The target was a DUF4265 domain-containing protein from Streptosporangiaceae.

Target sequence: MTVSDRVKVLFHLDRDEDGWPPVGAESVWGELTEDPHVVRLANVPFFVCGVAWGDEVRIRQADAGGLREYESLVRESGHSTVRIVFHDEACVAEVRARLADLGCDWEGVSAFPNLIAVNIPSELPYGRLRAWLDENRAAGLFDFEEGCISDRHRAAWQQVNQ

Starting nanobody, numbered sequentially along the chain: QVQLQESGGGLEQPGGSLRLSCATSGVIPLLMAMGWYRQAPGKQRELVATFPGLEDPEYADFVEGRFTISRDNAKNTVYLQMNGLRPEDTAVYYCHARISRGFRPPRYNYWGQGTQVTVSS

All structures here were predicted, and every judgment about binding was computed from those models rather than measured.

## Variant 1: L30F/L54Y

In the starting binder, Leu30 of CDR1 lay against the target's Trp20, Val85 and Leu115. Leu54 of CDR2 touched the target's Pro22, Val23, Ala111 and Phe112, with a backbone hydrogen bond to Pro22. In the L30F/L54Y variant, predicted recognition of the target was better, and this became the reference, the design to build on and compare against.

Phe30 kept leucine's partners and also reached the target's Phe47 and Phe112, plausibly filling this hydrophobic patch more completely. Tyr54 kept the backbone bond but left Ala111. This pairing could not separate the contributions of the two mutations.

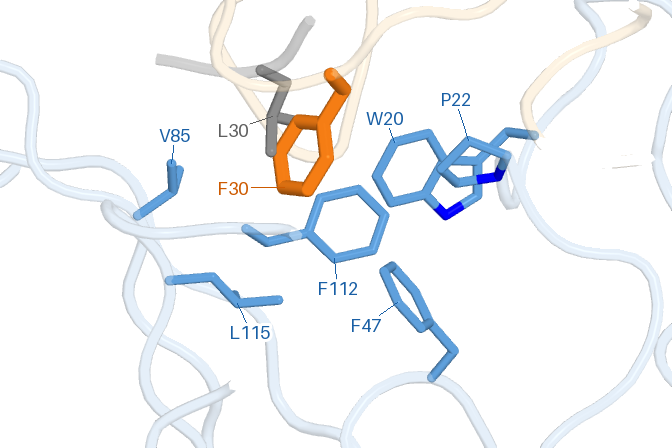
L30F among the target's Trp20, Phe47, Val85, Phe112 and Leu115, with the old side chain gray, the new one orange and target residues blue. Throughout, dashed lines are the polar contacts of just the one model drawn; the text counts only contacts that most of the models share.

## Variant 2: F103V

The binder's Phe103, in CDR3, nestled among the target's Trp20, Arg83, Ile84, Val85, Leu115, Asp143, Phe144 and Glu145, and its backbone hydrogen-bonded to Asp143. When F103V was introduced, the computed verdict for binding was severe impairment.

No reliable bound arrangement emerged. Valine is hydrophobic but short, and probably could not fill the space the ring had occupied.

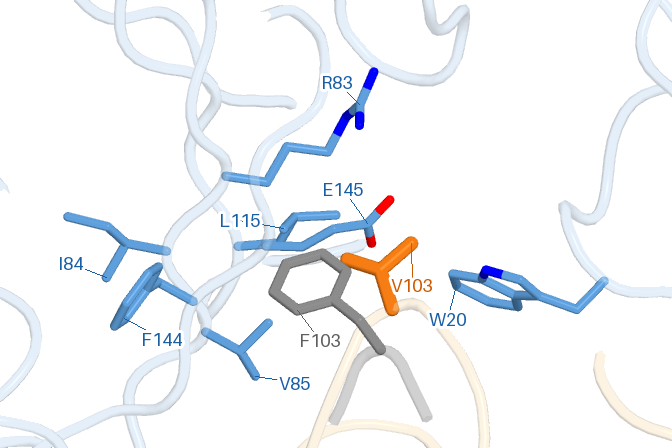
F103V near the target's Trp20, Val85, Leu115 and Phe144.

## Variant 3: L31V/F103E

The binder's Leu31, in CDR1, only grazed the target's Pro22, while Phe103 occupied the pocket around the target's Val85 and Phe144. Under L31V/F103E, modelled binding was far worse.

The binder could not be placed with confidence. Glutamate would bring charge into a largely nonpolar site flanked by the target's acidic Asp143 and Glu145. That seemed the likelier cause, although L31V was not tested alone.

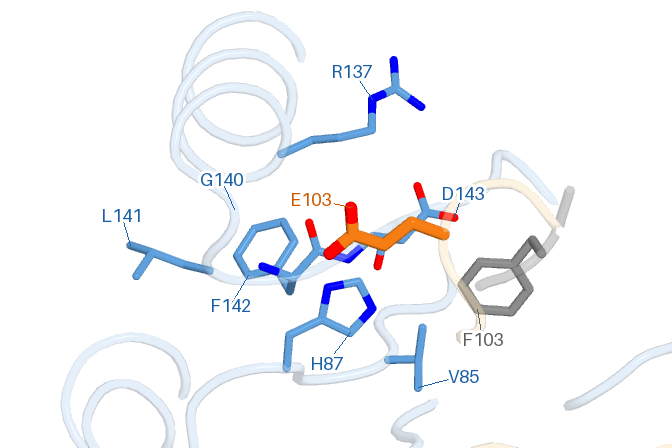
F103E, with the variant laid onto the earlier design's pose, near the target's Val85, His87, Phe142 and Asp143.

## Variant 4: Y54R/F103L

The binder's Tyr54 rested on the target's Pro22, Val23 and Phe112, and Phe103 sat in its pocket. Judged against the reference, Y54R/F103L conferred greatly diminished predicted binding.

The model gave no trustworthy complex. Leucine lacks phenylalanine's broad, flat face, and arginine would put charge on a nonpolar surface. Either change, or both, could have been responsible.

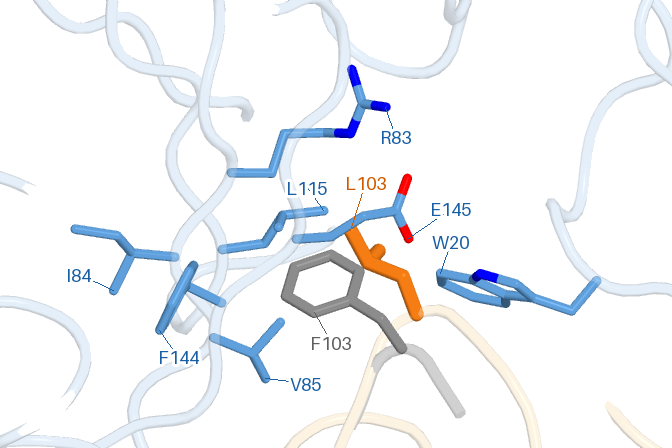
F103L near the target's Trp20, Val85, Leu115 and Phe144.

## Variant 5: G53F/Y54G

In CDR2, the binder's Gly53 brushed the target's Arg15 and Pro22, beside Tyr54 and its backbone bond to Pro22. In the G53F/Y54G variant, predicted recognition was much poorer.

The binding geometry was left uncertain. Moving the aromatic ring back one position presumably stripped away the packing at 54, and bulk at 53 may also have distorted the loop.

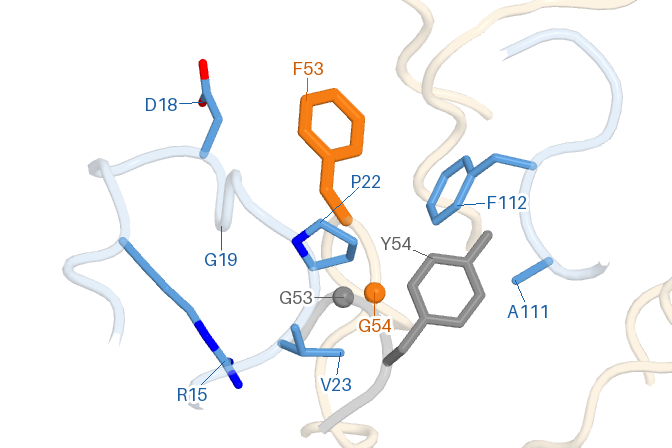
G53F and Y54G near the target's Arg15, Pro22, Val23 and Phe112.

## Variant 6: E55N/R107Q

The binder's Glu55, in CDR2, touched the target's Val23 and hydrogen-bonded to the backbone of Gly24. Arg107 of CDR3 leaned on the target's Asp18 and Trp20. With E55N/R107Q introduced, the computed verdict was essentially no change, and the reference stayed.

Asn55 kept the Gly24 bond and touched Arg15, while Gln107 bonded to the backbone of Asp18. The binder's Arg98 lost its salt bridge to Asp18. Either these charges mattered little, or gains and losses cancelled.

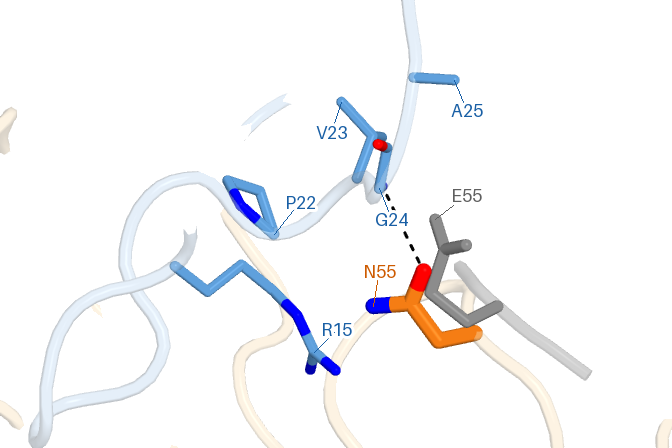
E55N near the target's Arg15, Val23 and Gly24.

## Variant 7: Y108E

The binder's Tyr108, in CDR3, had no lasting contact with the target. Under Y108E, modelled binding was about the same, and the mutation was not kept.

Glu108 also stayed clear of the target, which probably explained why such a large chemical change was tolerated.

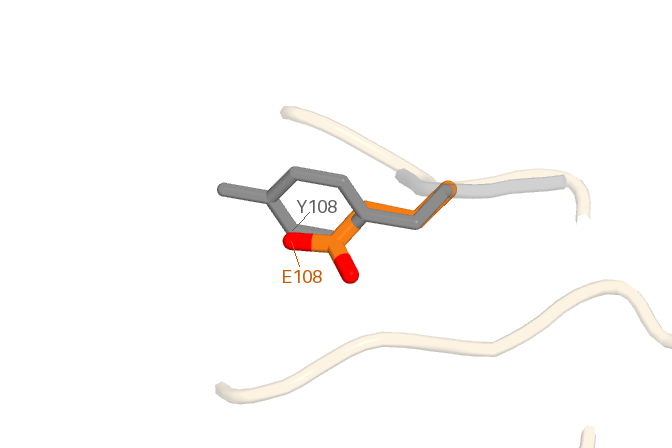
Y108E, with no target residue close enough to be drawn.

## Variant 8: R98T

The binder's Arg98, in CDR3, formed a salt bridge with the target's Asp18. Relative to the reference, R98T conferred diminished predicted binding.

Short, neutral Thr98 made no consistent target contact. Loss of charge attraction may have contributed, but variant 6 had lost the same bridge without a net cost, so arginine might also have supported the loop's shape.

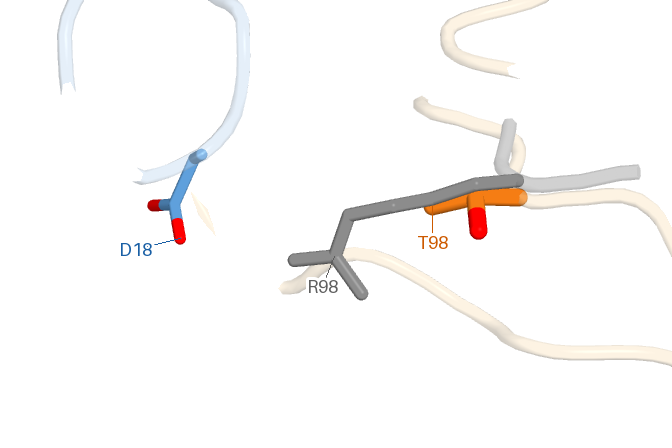
R98T and the target's Asp18.

## Variant 9: E55M/I99V/R101Q/R104Y

The binder's Glu55 contacted the target's Val23 and Gly24. In CDR3, Ile99 had no stable target contact, the backbone of Arg101 hydrogen-bonded to the target's His87, and Arg104 lay near the target's Arg137, a like charge. In this variant, predicted recognition was better, and it became the reference.

Met55 gave up the hydrogen bond and lay along the target's Arg15, Val23 and Gly24. Val99 stayed off the interface, Gln101 preserved the backbone bond, and Tyr104 settled against the target's Glu145. Relief of repulsion and added packing were both plausible reasons, but no mutation could be credited individually.

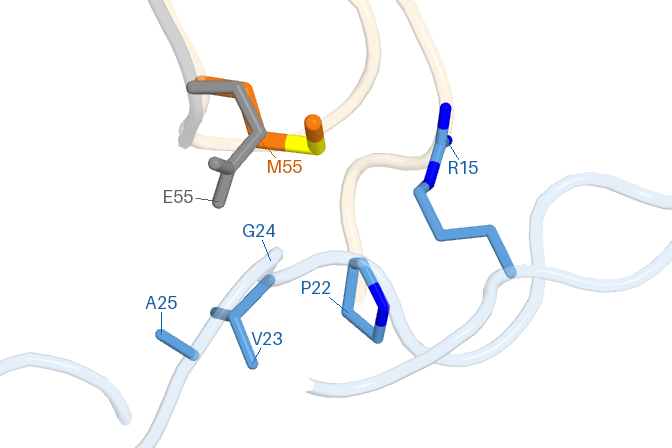
E55M near the target's Arg15, Val23 and Gly24.

## Variant 10: M32F/P52K/G53Y/R98K

The binder's Met32, in CDR1, touched the target's Gly19 and Trp20 and made a backbone hydrogen bond to Arg15. Pro52 and Gly53 skimmed the target's Arg15 and Pro22, and Arg98 paired with Asp18. When these mutations were introduced, the computed verdict was severe impairment.

Phe32 contacted Asp18 and Trp20 but lost the Arg15 bond, and Lys52 found no regular partner. Tyr53 reached the target's Ala111 and Phe112, while Lys98 kept the salt bridge. Elsewhere, the binder's Phe30 lost the target's Phe47, and Tyr54 lost its backbone bond to Pro22. The added bulk may have displaced CDR1 and CDR2, at a cost the new contacts did not repay.

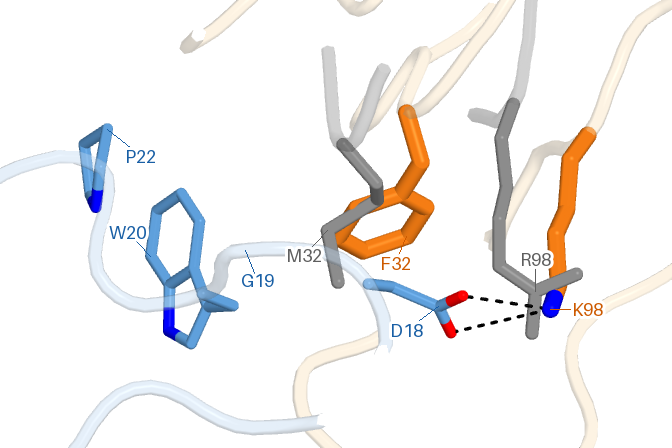
M32F and R98K near the target's Asp18, Gly19, Trp20 and Pro22.

## Variant 11: F30Q

The binder's Phe30 was surrounded by the target's Trp20, Phe47, Val85, Phe112 and Leu115. Under F30Q, modelled binding was far worse.

No dependable placement was found. A polar amide would have few hydrogen-bond partners among these side chains, and probably could not replace the ring's packing.

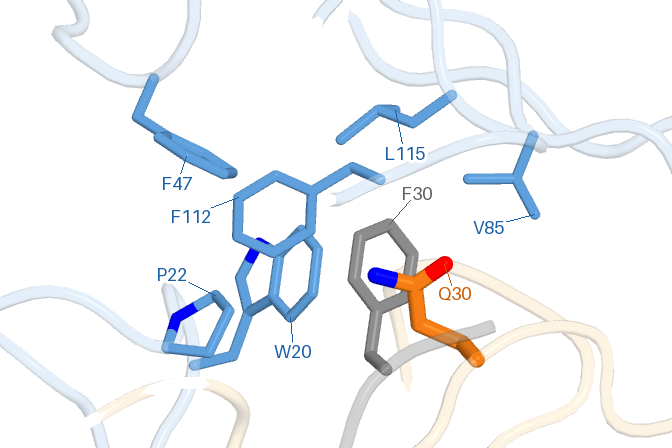
F30Q among the target's Trp20, Phe47, Val85, Phe112 and Leu115.

## Variant 12: F103W/R107T

The binder's Phe103 filled the pocket around the target's Val85 and Phe144, and Arg107 rested on the target's Asp18 and Trp20. Against the reference, F103W/R107T conferred sharply diminished predicted binding.

Trp103 kept most pocket contacts, reached the target's Phe47 and added a hydrogen bond to the backbone of Arg83. Thr107 fell out of contact, the binder's Met32 lost its bond to the target's Arg15, and Tyr104 left Glu145. The larger ring may have shifted the binder, but its effect could not be separated from that of R107T.

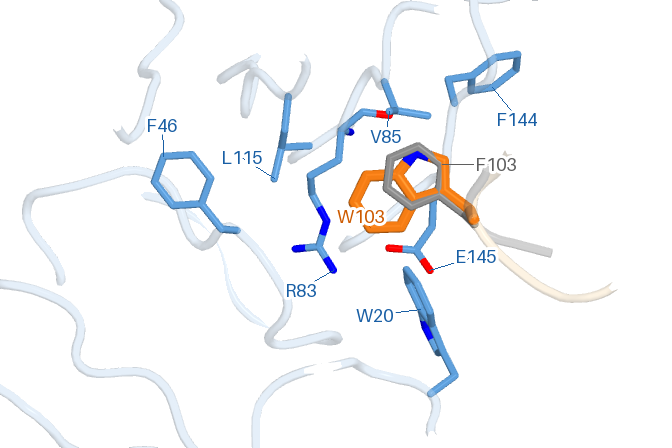
F103W near the target's Trp20, Arg83, Val85, Leu115 and Phe144.

## Variant 13: M32L

The binder's Met32 lay on the target's Gly19 and Trp20, with its backbone bonded to Arg15. In the M32L variant, predicted recognition was better, making it the new reference.

Leu32 retained these interactions and added the target's Pro22. Its compact, branched side chain probably fitted this target loop more snugly. The gain came even though the binder's Tyr54 lost the target's Val23 and Arg98 lost its bridge to Asp18.

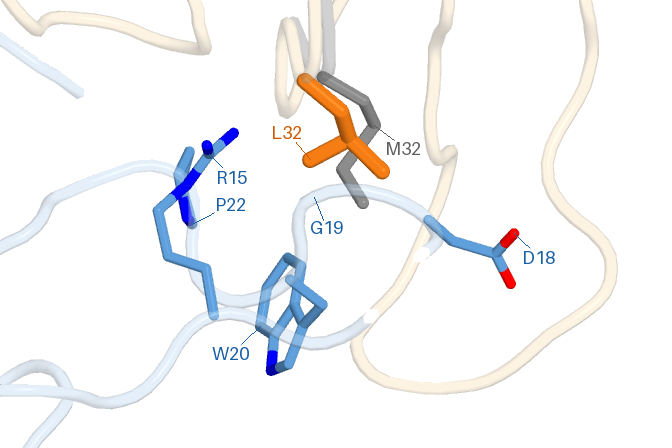
M32L near the target's Arg15, Gly19, Trp20 and Pro22.

## Variant 14: F30L

F30L restored the starting residue where the binder's Phe30 touched the target's Trp20, Phe47, Val85, Phe112 and Leu115. With this reversal, the computed verdict was severe impairment.

Leu30 no longer reached Phe47 or Phe112. The binder's Leu32 also lost the target's Arg15 and Pro22, and the return of the Arg98 salt bridge did not compensate. This isolated change suggested that position 30 needed the ring's reach as well as its hydrophobicity.

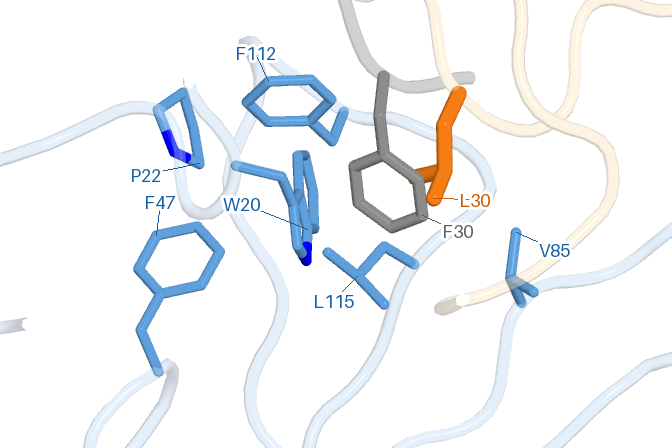
F30L among the target's Trp20, Phe47, Val85, Phe112 and Leu115.

## Variant 15: P52L

The binder's Pro52, in CDR2, made only glancing contact with the target's Arg15 and Pro22. Under P52L, modelled binding was worse.

Leu52 touched the same residues just as lightly, so contacts did not explain the decline. Proline's rigidity may have helped shape the loop.

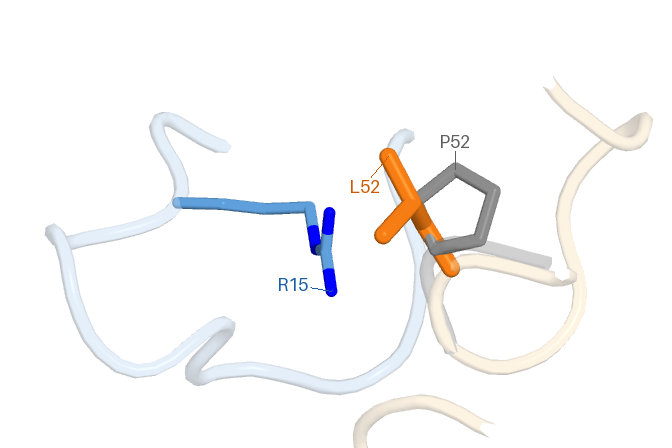
P52L and the target's Arg15.

## What the predictions favored

The best design was variant 13, carrying L30F/M32L/L54Y/E55M/I99V/R101Q/R104Y. Its interface was modelled confidently, and its predicted binding was far better than that of the starting nanobody.

Final sequence: QVQLQESGGGLEQPGGSLRLSCATSGVIPFLLAMGWYRQAPGKQRELVATFPGYMDPEYADFVEGRFTISRDNAKNTVYLQMNGLRPEDTAVYYCHARVSQGFYPPRYNYWGQGTQVTVSS

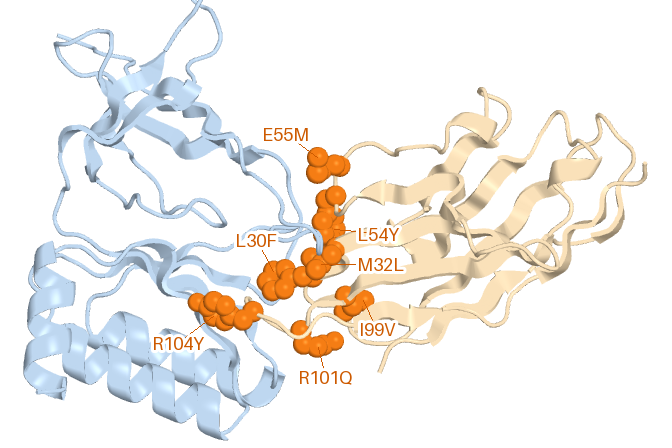
The whole final complex, with the target pale blue, the binder pale orange and side chains that differ from the start as orange spheres.

Above all, the predictions favored phenylalanine at binder positions 30 and 103. The first spanned the target's Trp20, Phe47, Val85, Phe112 and Leu115, and the second filled the neighboring pocket toward Phe144. Leucine was preferred to methionine at binder position 32, against the target's Gly19, Trp20 and Pro22.

Tyr54, Met55 and Tyr104 supplied further packing in the favored binder, though none was tested alone. Backbone hydrogen bonds joined binder positions 32, 54, 101 and 103 to the target's Arg15, Pro22, His87 and Asp143, respectively. Keeping the binder's Pro52 and Arg98 was also favored, although the salt bridge to Asp18 appeared dispensable.

The predictions disfavored smaller or polar side chains at binder positions 30 and 103. Variants with tryptophan at 103 or an aromatic ring at 53 also fared poorly, always alongside other mutations. Overall, the modelled target favored closely fitting hydrophobic side chains over extra bulk or additional salt bridges.